Side-chain swaps in a nanobody against a Pseudomonas ABM domain-containing protein

The target is an ABM domain-containing protein from Pseudomonas.

Target sequence: MSSTASNSIRIRAAQGRADELGEHLNQLLATLRQAPGCLGYELRRDHLDPQRWSVHGQWRSAAEMQAHFNLPAAQGFIDLLARRLACALDFDH

Starting nanobody, numbered sequentially along the chain: QWQLVESGGGLVQAGGSLRLSCTASGFTVSNNYTGWYRQTAGNEREWVAFIYNDGRTIYADSVKGRFTISRDNAKNTVYLQMNSLKPEDTAVYYCATVGGGPDGRFFYWGQGTPVTVSS

Predicted starting complex, target first:
Amino acid sequence: MSSTASNSIRIRAAQGRADELGEHLNQLLATLRQAPGCLGYELRRDHLDPQRWSVHGQWRSAAEMQAHFNLPAAQGFIDLLARRLACALDFDH
Amino acid sequence: QWQLVESGGGLVQAGGSLRLSCTASGFTVSNNYTGWYRQTAGNEREWVAFIYNDGRTIYADSVKGRFTISRDNAKNTVYLQMNSLKPEDTAVYYCATVGGGPDGRFFYWGQGTPVTVSS
């Protein structure tokens, strides 16, 4: 019996760029939501620390989630560091 | 089974140099995005440098020009050469890799290696 899977990513914005980070995350997630097996992605801004954003994805199966998070998806999140939009990424399972 | 082991930390005078190493087991570093974070006491980890699977490198502004990340594929090892060290570089340095792992995660950490830069 297969079960759904989830992932969580917390992203800390570079100084003064929290709003812009949110805009870029919306664009990235619009693409990532189209992956096979993706049931949805939710984007939230932390109300206690507005420099922090989080994304939470839901997946039909762990295998489909793993296939999605190979190199192309990882590149999208690492590019936030390269663009100076984020200064930290923290990935939960 | 994916494991990262850091080494090379220590105590150094301001202006000095250290070279950190991160050896991977269970995966090939050139298939992943591997890099370094650091953490000072009471603060969250912050990004330092990453090397892409194709060899491109990116650096945080605070270390650009002083630190160099490199990869030795034969040894399955990523290095961070830290030159012109400053007291504000004092931190625990963590090796991290980003890529799809066998358990559905795509972010893994080592245990860290402490670096202290004295003035």

All structures here are predicted, and each outcome comes from comparing computed interfaces, with nothing measured.

Trial 1 makes the binder swaps Tyr33Gly + Gly100Arg, which the calculation strongly disfavors. In the starting design, Tyr33 in CDR1 lies against target Leu71, Ala74, Gln75 and Ile78, while Gly100 in CDR3 shares a backbone hydrogen bond with target Phe69. The variant cannot be placed reliably. Glycine may leave the helical patch uncovered, or arginine may crowd the backbone contact.

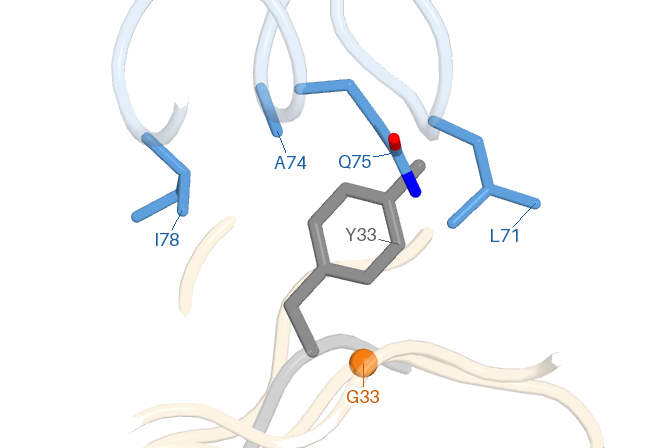
Tyr33Gly is shown with target Leu71, Ala74, Gln75 and Ile78, the old side chain in gray, the new in orange and the target in blue. Dashes in these pictures mark polar contacts in a single prediction; the discussion ignores those that don't recur across predictions.

Trial 2, Tyr52Trp + Gly99Tyr + Gly100Lys, is much less likely to bind, by the model. Tyr52 in CDR2 originally rests on target Gln75 and Ile78 and hydrogen-bonds to Asp79. No dependable complex emerges, possibly because CDR3 cannot accommodate large side chains at both glycines.

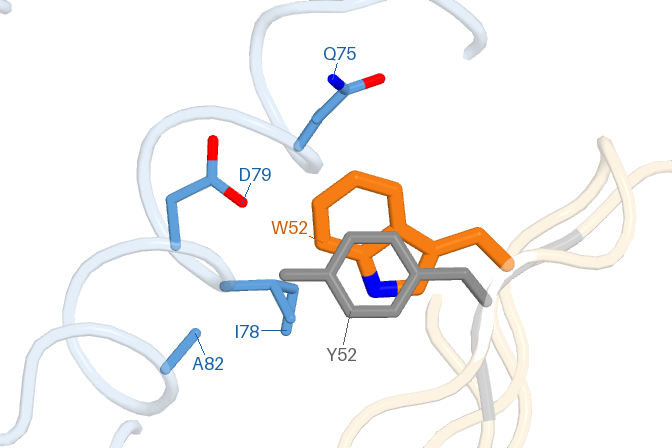
Tyr52Trp appears beside target Gln75, Ile78, Asp79 and Ala82.

In trial 3, Tyr52Leu + Phe106Ser leaves the prediction about level. Phe106 in CDR3 sits among target Ile9, Phe69, Ala74, Phe77 and Phe91, of which serine keeps only Phe69. Binder Leu52 just grazes target Ile78, and the nanobody shifts. The contacts do not explain why these losses cost so little.

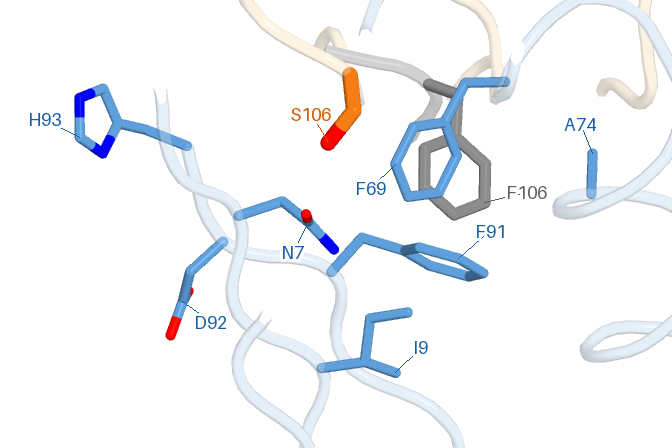
Phe106Ser is drawn with target Ile9, Phe69, Ala74 and Phe91.

Trial 4 tries Asn31Tyr + Phe50Met, and the calculation is indifferent. In CDR2, methionine keeps the ring's contact with target Ile78 but loses Leu81, so a flexible nonpolar chain may suffice. Binder Tyr31 finds no lasting partner.

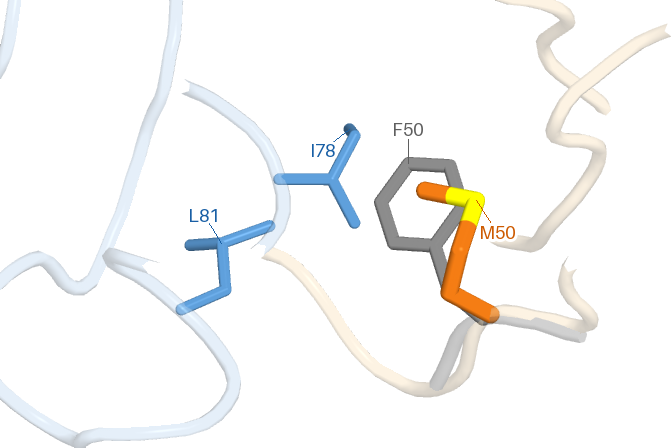
Phe50Met is shown near target Ile78 and Leu81.

Trial 5, Tyr33Trp + Phe50Leu + Gly104Gln, is heavily disfavored by the calculation. No reliable arrangement is found. Tryptophan lacks the hydroxyl of binder Tyr33 and may be too bulky for the patch around target Ile78. The other swaps, one beside that patch and one near target Met65, could also contribute.

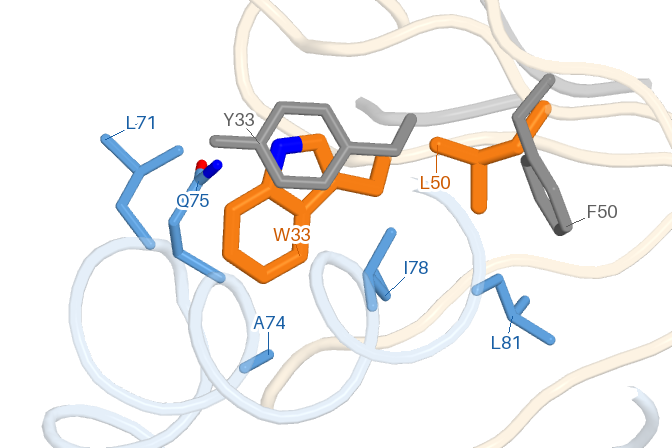
Tyr33Trp and Phe50Leu appear with target Leu71, Gln75, Ile78 and Leu81.

Trial 6 introduces Gly99Ser + Gly101Leu, with little change in predicted binding. Serine adds hydrogen bonds to the backbone of target Phe69 and Asn70, while position 101 loses its backbone bond to target Gln66. Gain and loss may cancel.

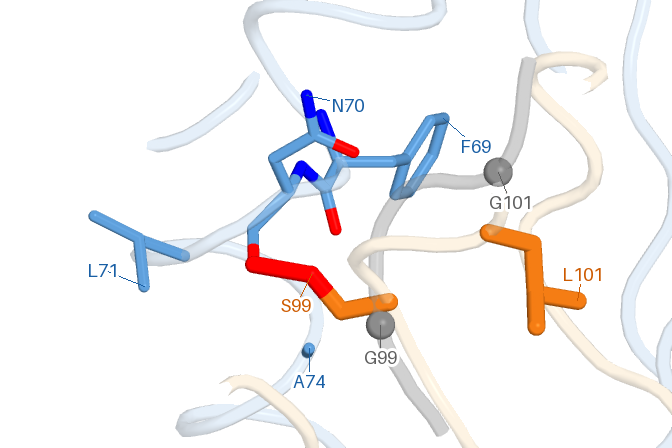
Gly99Ser and Gly101Leu are shown with target Phe69, Asn70, Leu71 and Ala74.

With Tyr33Thr + Phe50Leu + Gly99Trp, trial 7 is far less likely to bind, by the model. Its placement is uncertain. Shrinking both rings that meet target Ile78 may weaken the nonpolar packing, or tryptophan may distort CDR3.

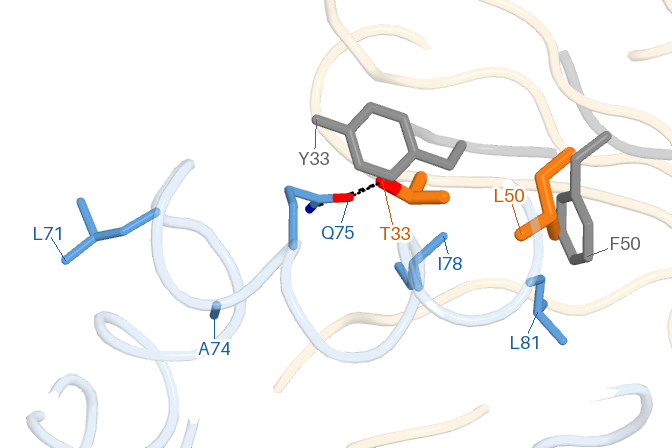
Tyr33Thr and Phe50Leu are drawn beside target Leu71, Gln75, Ile78 and Leu81.

Trial 8, Asn31Phe + Tyr59Asp + Phe106Met, is neither favored nor disfavored. Asp59 in CDR2 keeps the backbone bond to target Arg84 and adds a salt bridge. Binder Met106 trades a broad nonpolar cluster for target Met65 and Phe69, perhaps offsetting that gain, while binder Phe31 stays peripheral.

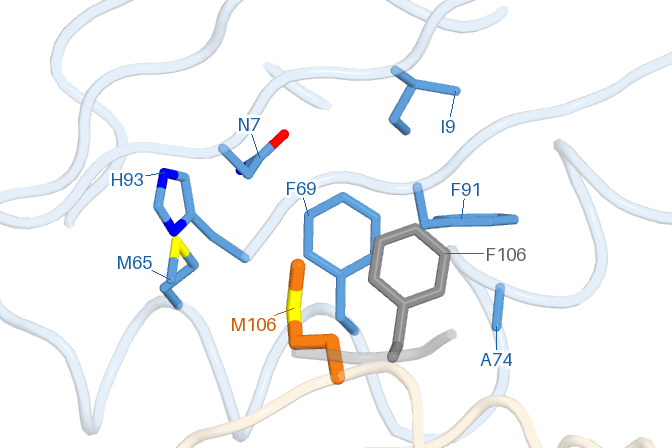
Phe106Met appears among target Ile9, Met65, Phe69 and Phe91.

The model rates trial 9, Phe50Val + Arg56Leu + Arg105Leu, about as likely to bind as the start. Valine scarcely reaches target Ile78 and Leu81, although binder Ile58 now meets Leu81 and may compensate. Binder position 105 moves from target His93 to the nonpolar Phe69 and Ala74, and binder Leu56 has no consistent contact.

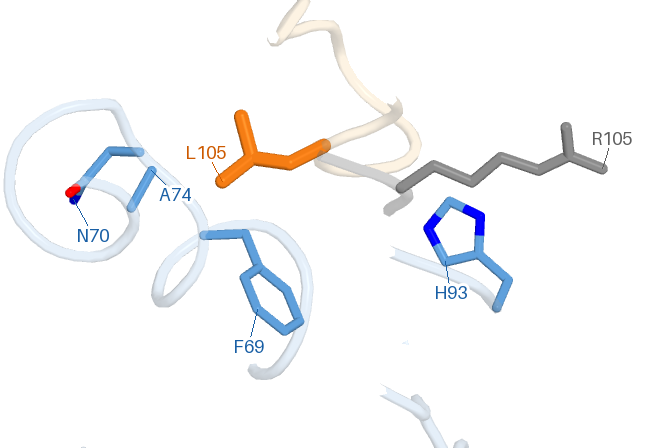
Arg105Leu is shown with target Phe69, Asn70, Ala74 and His93.

Trial 10 pairs Ile58Val + Phe107His and is disfavored by the calculation. Valine still meets target Ala82, and histidine in CDR3 stays against target Phe91, adding a hydrogen bond to its backbone. The cost may lie elsewhere, as binder Arg45 loses its backbone bond to target Arg12 and binder Phe106 leaves target Ala74.

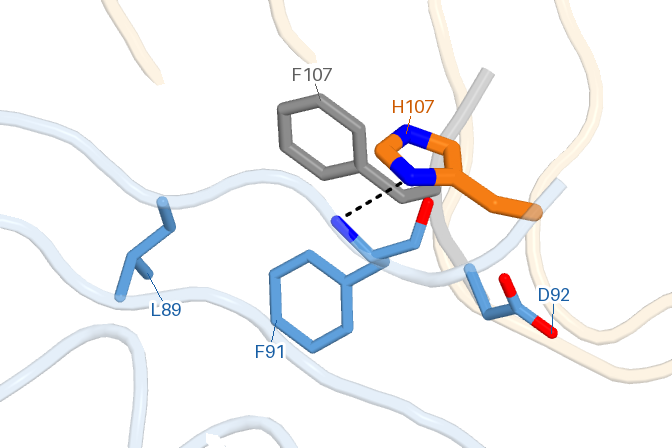
Phe107His is drawn beside target Leu89, Phe91 and Asp92.

In trial 11, Gly104Asp + Phe106Leu + Phe107Tyr makes no appreciable difference to the calculation. Tyrosine preserves the aromatic contact with target Phe91, and leucine settles against target Asn7, Met65 and Phe69. Aspartate only brushes the nearby helix. The loop seems able to repack.

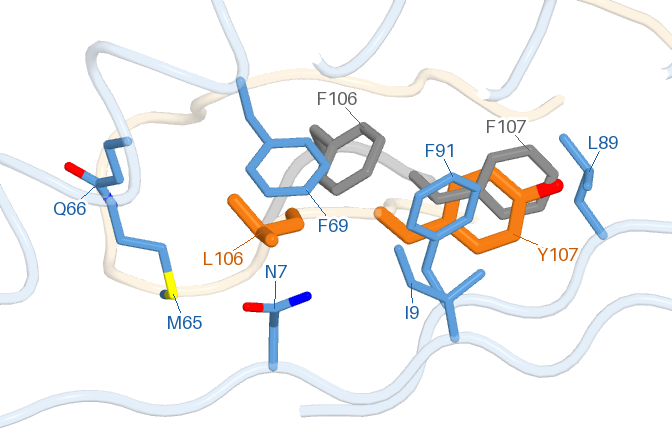
Phe106Leu and Phe107Tyr appear with target Asn7, Met65, Phe69 and Phe91.

Trial 12, Pro102Gln + Arg105His + Phe107Arg, is less likely to bind, by the model. Binder Arg107 gains a salt bridge to target Asp90 and a bond to the Phe91 backbone, while the other new residues hardly engage. Lost hydrogen bonds to target Leu71 and Arg12, with reduced packing at Ala74, may outweigh the gain.

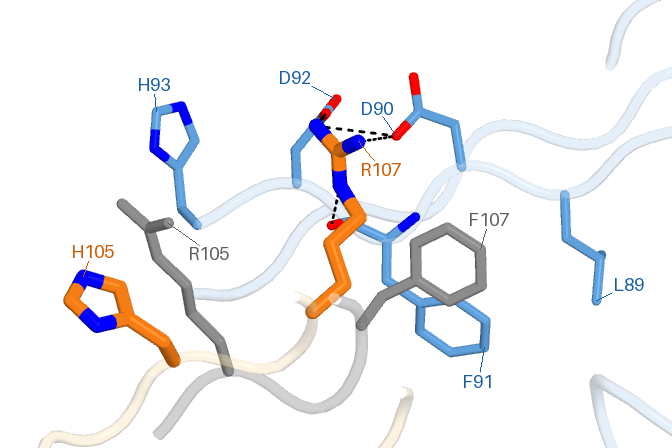
Phe107Arg and Arg105His are shown near target Asp90, Phe91 and His93.

Trial 13 makes Tyr52Asn + Arg56Asn + Ile58Val, and the calculation disfavors it. The complex is too uncertain to read. Shortening these CDR2 side chains together plausibly removes support from the target helix between Gln75 and Ala82.

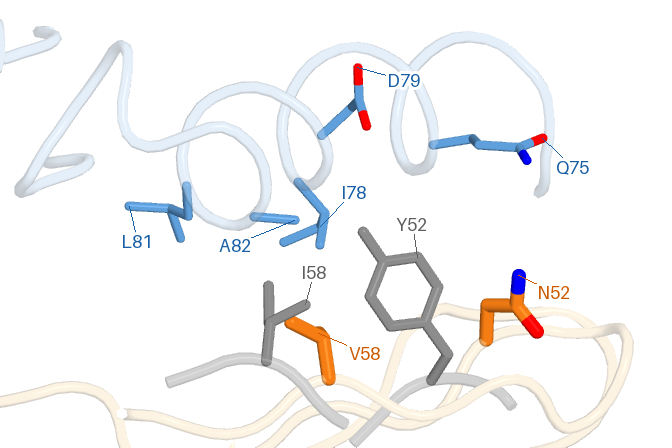
Ile58Val and Tyr52Asn are drawn with target Gln75, Ile78, Asp79 and Ala82.

Tyr33Lys + Tyr59Trp + Arg105Glu, in trial 14, is much less likely to bind, by the model. No trustworthy placement results. Lysine would bring a charge to the largely nonpolar patch at target Leu71, Ala74 and Ile78, though its effect cannot be separated from the others.

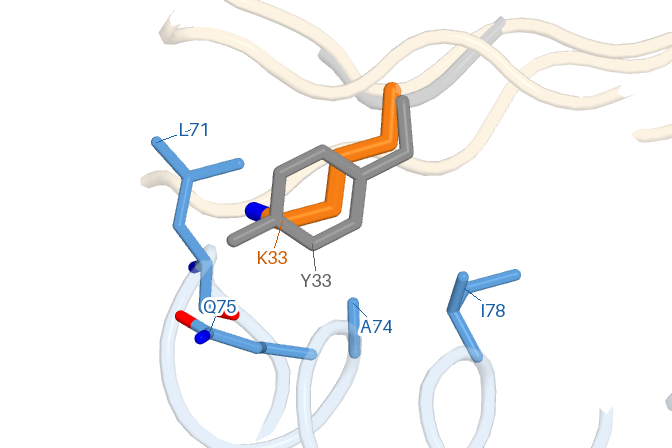
Tyr33Lys is overlaid on the earlier design's pose beside target Leu71, Ala74, Gln75 and Ile78.

Trial 15, Asp54Asn + Arg105Lys, is favored by the calculation and replaces the start as the best design so far. Neither new residue holds a target contact, but binder Arg56 gains a salt bridge to target Asp79. Removing the nearby negative charge at 54 may free that arginine. The gain comes despite binder Tyr33 losing its bond to the target Leu71 backbone.

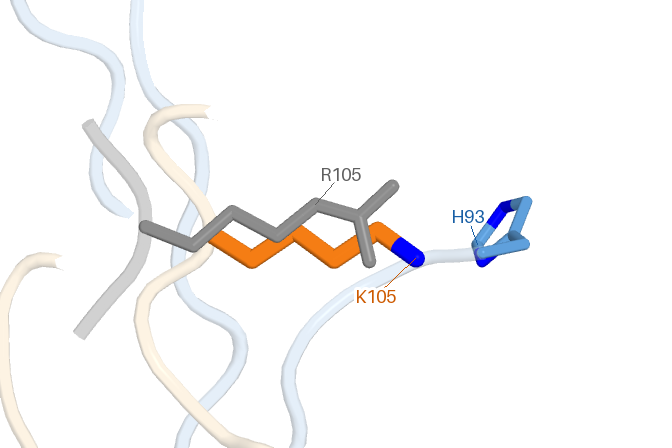
Arg105Lys is shown with target His93.

Trial 16 adds Asn31Thr + Asn32Arg to that design and is disfavored by the calculation. The original CDR1 asparagines make little or no contact, and both replacements only skim target Leu71, so the contacts offer no clear reason.

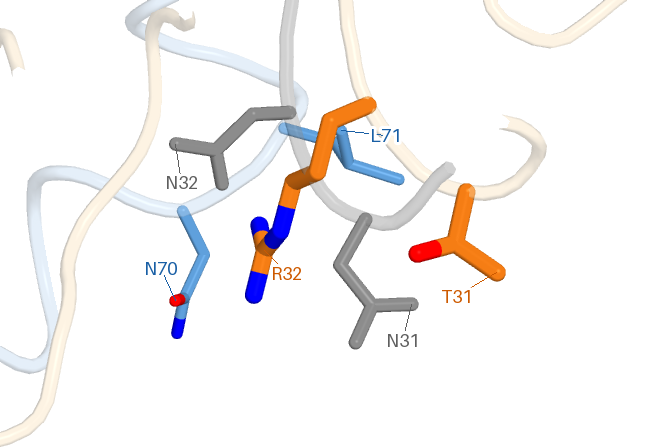
Asn31Thr and Asn32Arg appear beside target Asn70 and Leu71.

Trial 17, Asn32Arg + Tyr33Leu + Phe107Gly, is more likely to bind, by the model, and is carried forward. Leucine gives up the hydrogen bond to target Gln75 but fits against Leu71, Gln75 and Ile78, keeping the patch covered. Glycine largely withdraws from target Asp90 and Phe91, perhaps making room for the framework: binder Arg45 now forms a salt bridge with target Asp90, and binder Tyr37 leans on target Leu89. Binder Arg32 remains marginal, and no single swap can be credited.

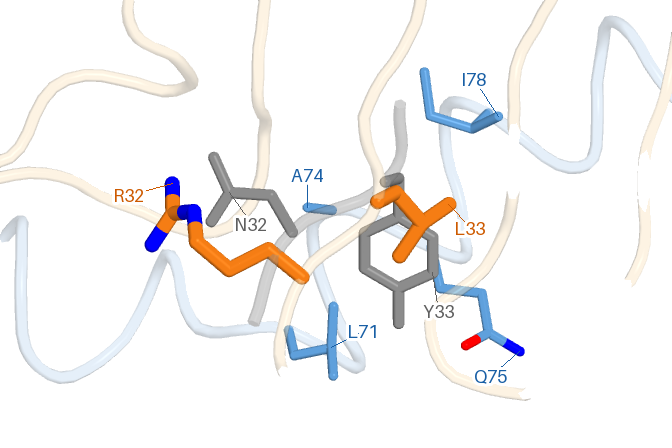
Tyr33Leu and Asn32Arg are drawn with target Leu71, Ala74, Gln75 and Ile78.

In trial 18, Phe50Ile + Arg56Tyr + Ala96Asp is strongly disfavored by the calculation against the best design so far. The model cannot settle on a complex. Losing the ring against target Ile78 and Leu81 may matter, as may placing a carboxylate near target Phe91.

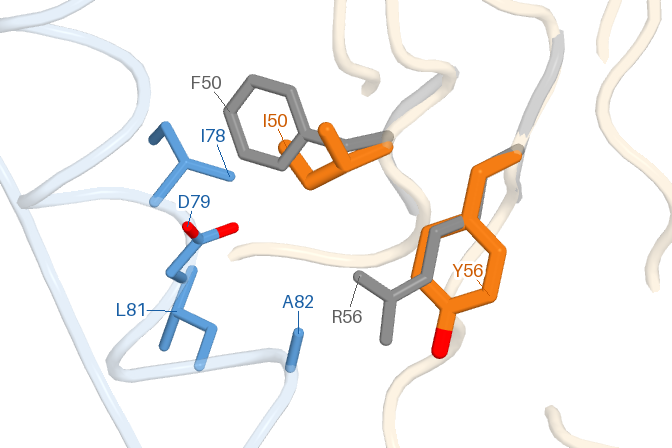
Phe50Ile and Arg56Tyr are overlaid on the earlier design's pose near target Ile78, Asp79, Leu81 and Ala82.

The best design overall comes from trial 17 and carries Asn32Arg + Tyr33Leu + Asp54Asn + Arg105Lys + Phe107Gly. The calculation strongly favors it over the start, with moderate confidence in its interface.

Final sequence: QWQLVESGGGLVQAGGSLRLSCTASGFTVSNRLTGWYRQTAGNEREWVAFIYNNGRTIYADSVKGRFTISRDNAKNTVYLQMNSLKPEDTAVYYCATVGGGPDGKFGYWGQGTPVTVSS

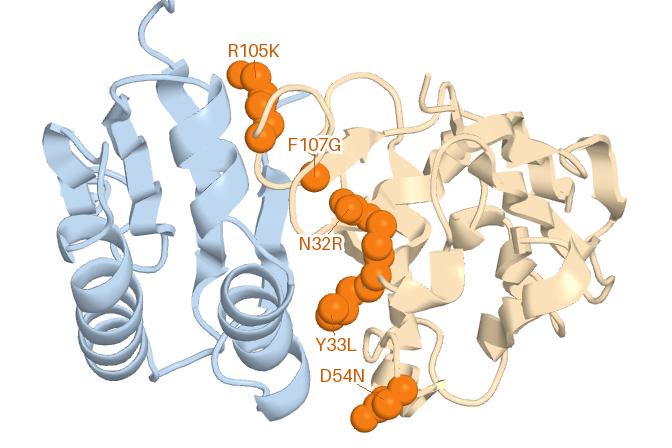
The final complex shows the target in pale blue and the binder in pale orange, with changed side chains as orange spheres.

The predictions favor nonpolar cover over target Leu71, Ile78 and Leu81, supplied by binder Leu33 or Tyr33, Trp47, Phe50, Tyr52 and Val98. Glycine, threonine, tryptophan and lysine at 33 appear only in strongly disfavored combinations. Position 50 follows no simple size rule, since methionine and valine are tolerated while combinations with leucine or isoleucine are not. Both designs that shorten binder Ile58 to valine are disfavored.

In CDR3, the predictions favor keeping Gly100 against the backbone of target Phe69 and avoiding long positive side chains there. Binder Phe106 fills a nonpolar cluster, yet smaller residues are tolerated. At 107, glycine belongs to the favored design and tyrosine is tolerated, whereas combinations with histidine or arginine are disfavored.

Along the target strand, the favored design uses framework Tyr37 and Trp109 for aromatic contact with target Phe91. Binder Glu44, Arg45 and Asp61 pair with the opposite charges of target Arg52, Asp90 and Arg84, respectively. An added hydrogen bond or salt bridge does not reliably improve the prediction, and because every trial combines swaps, each preference for a single position remains an inference.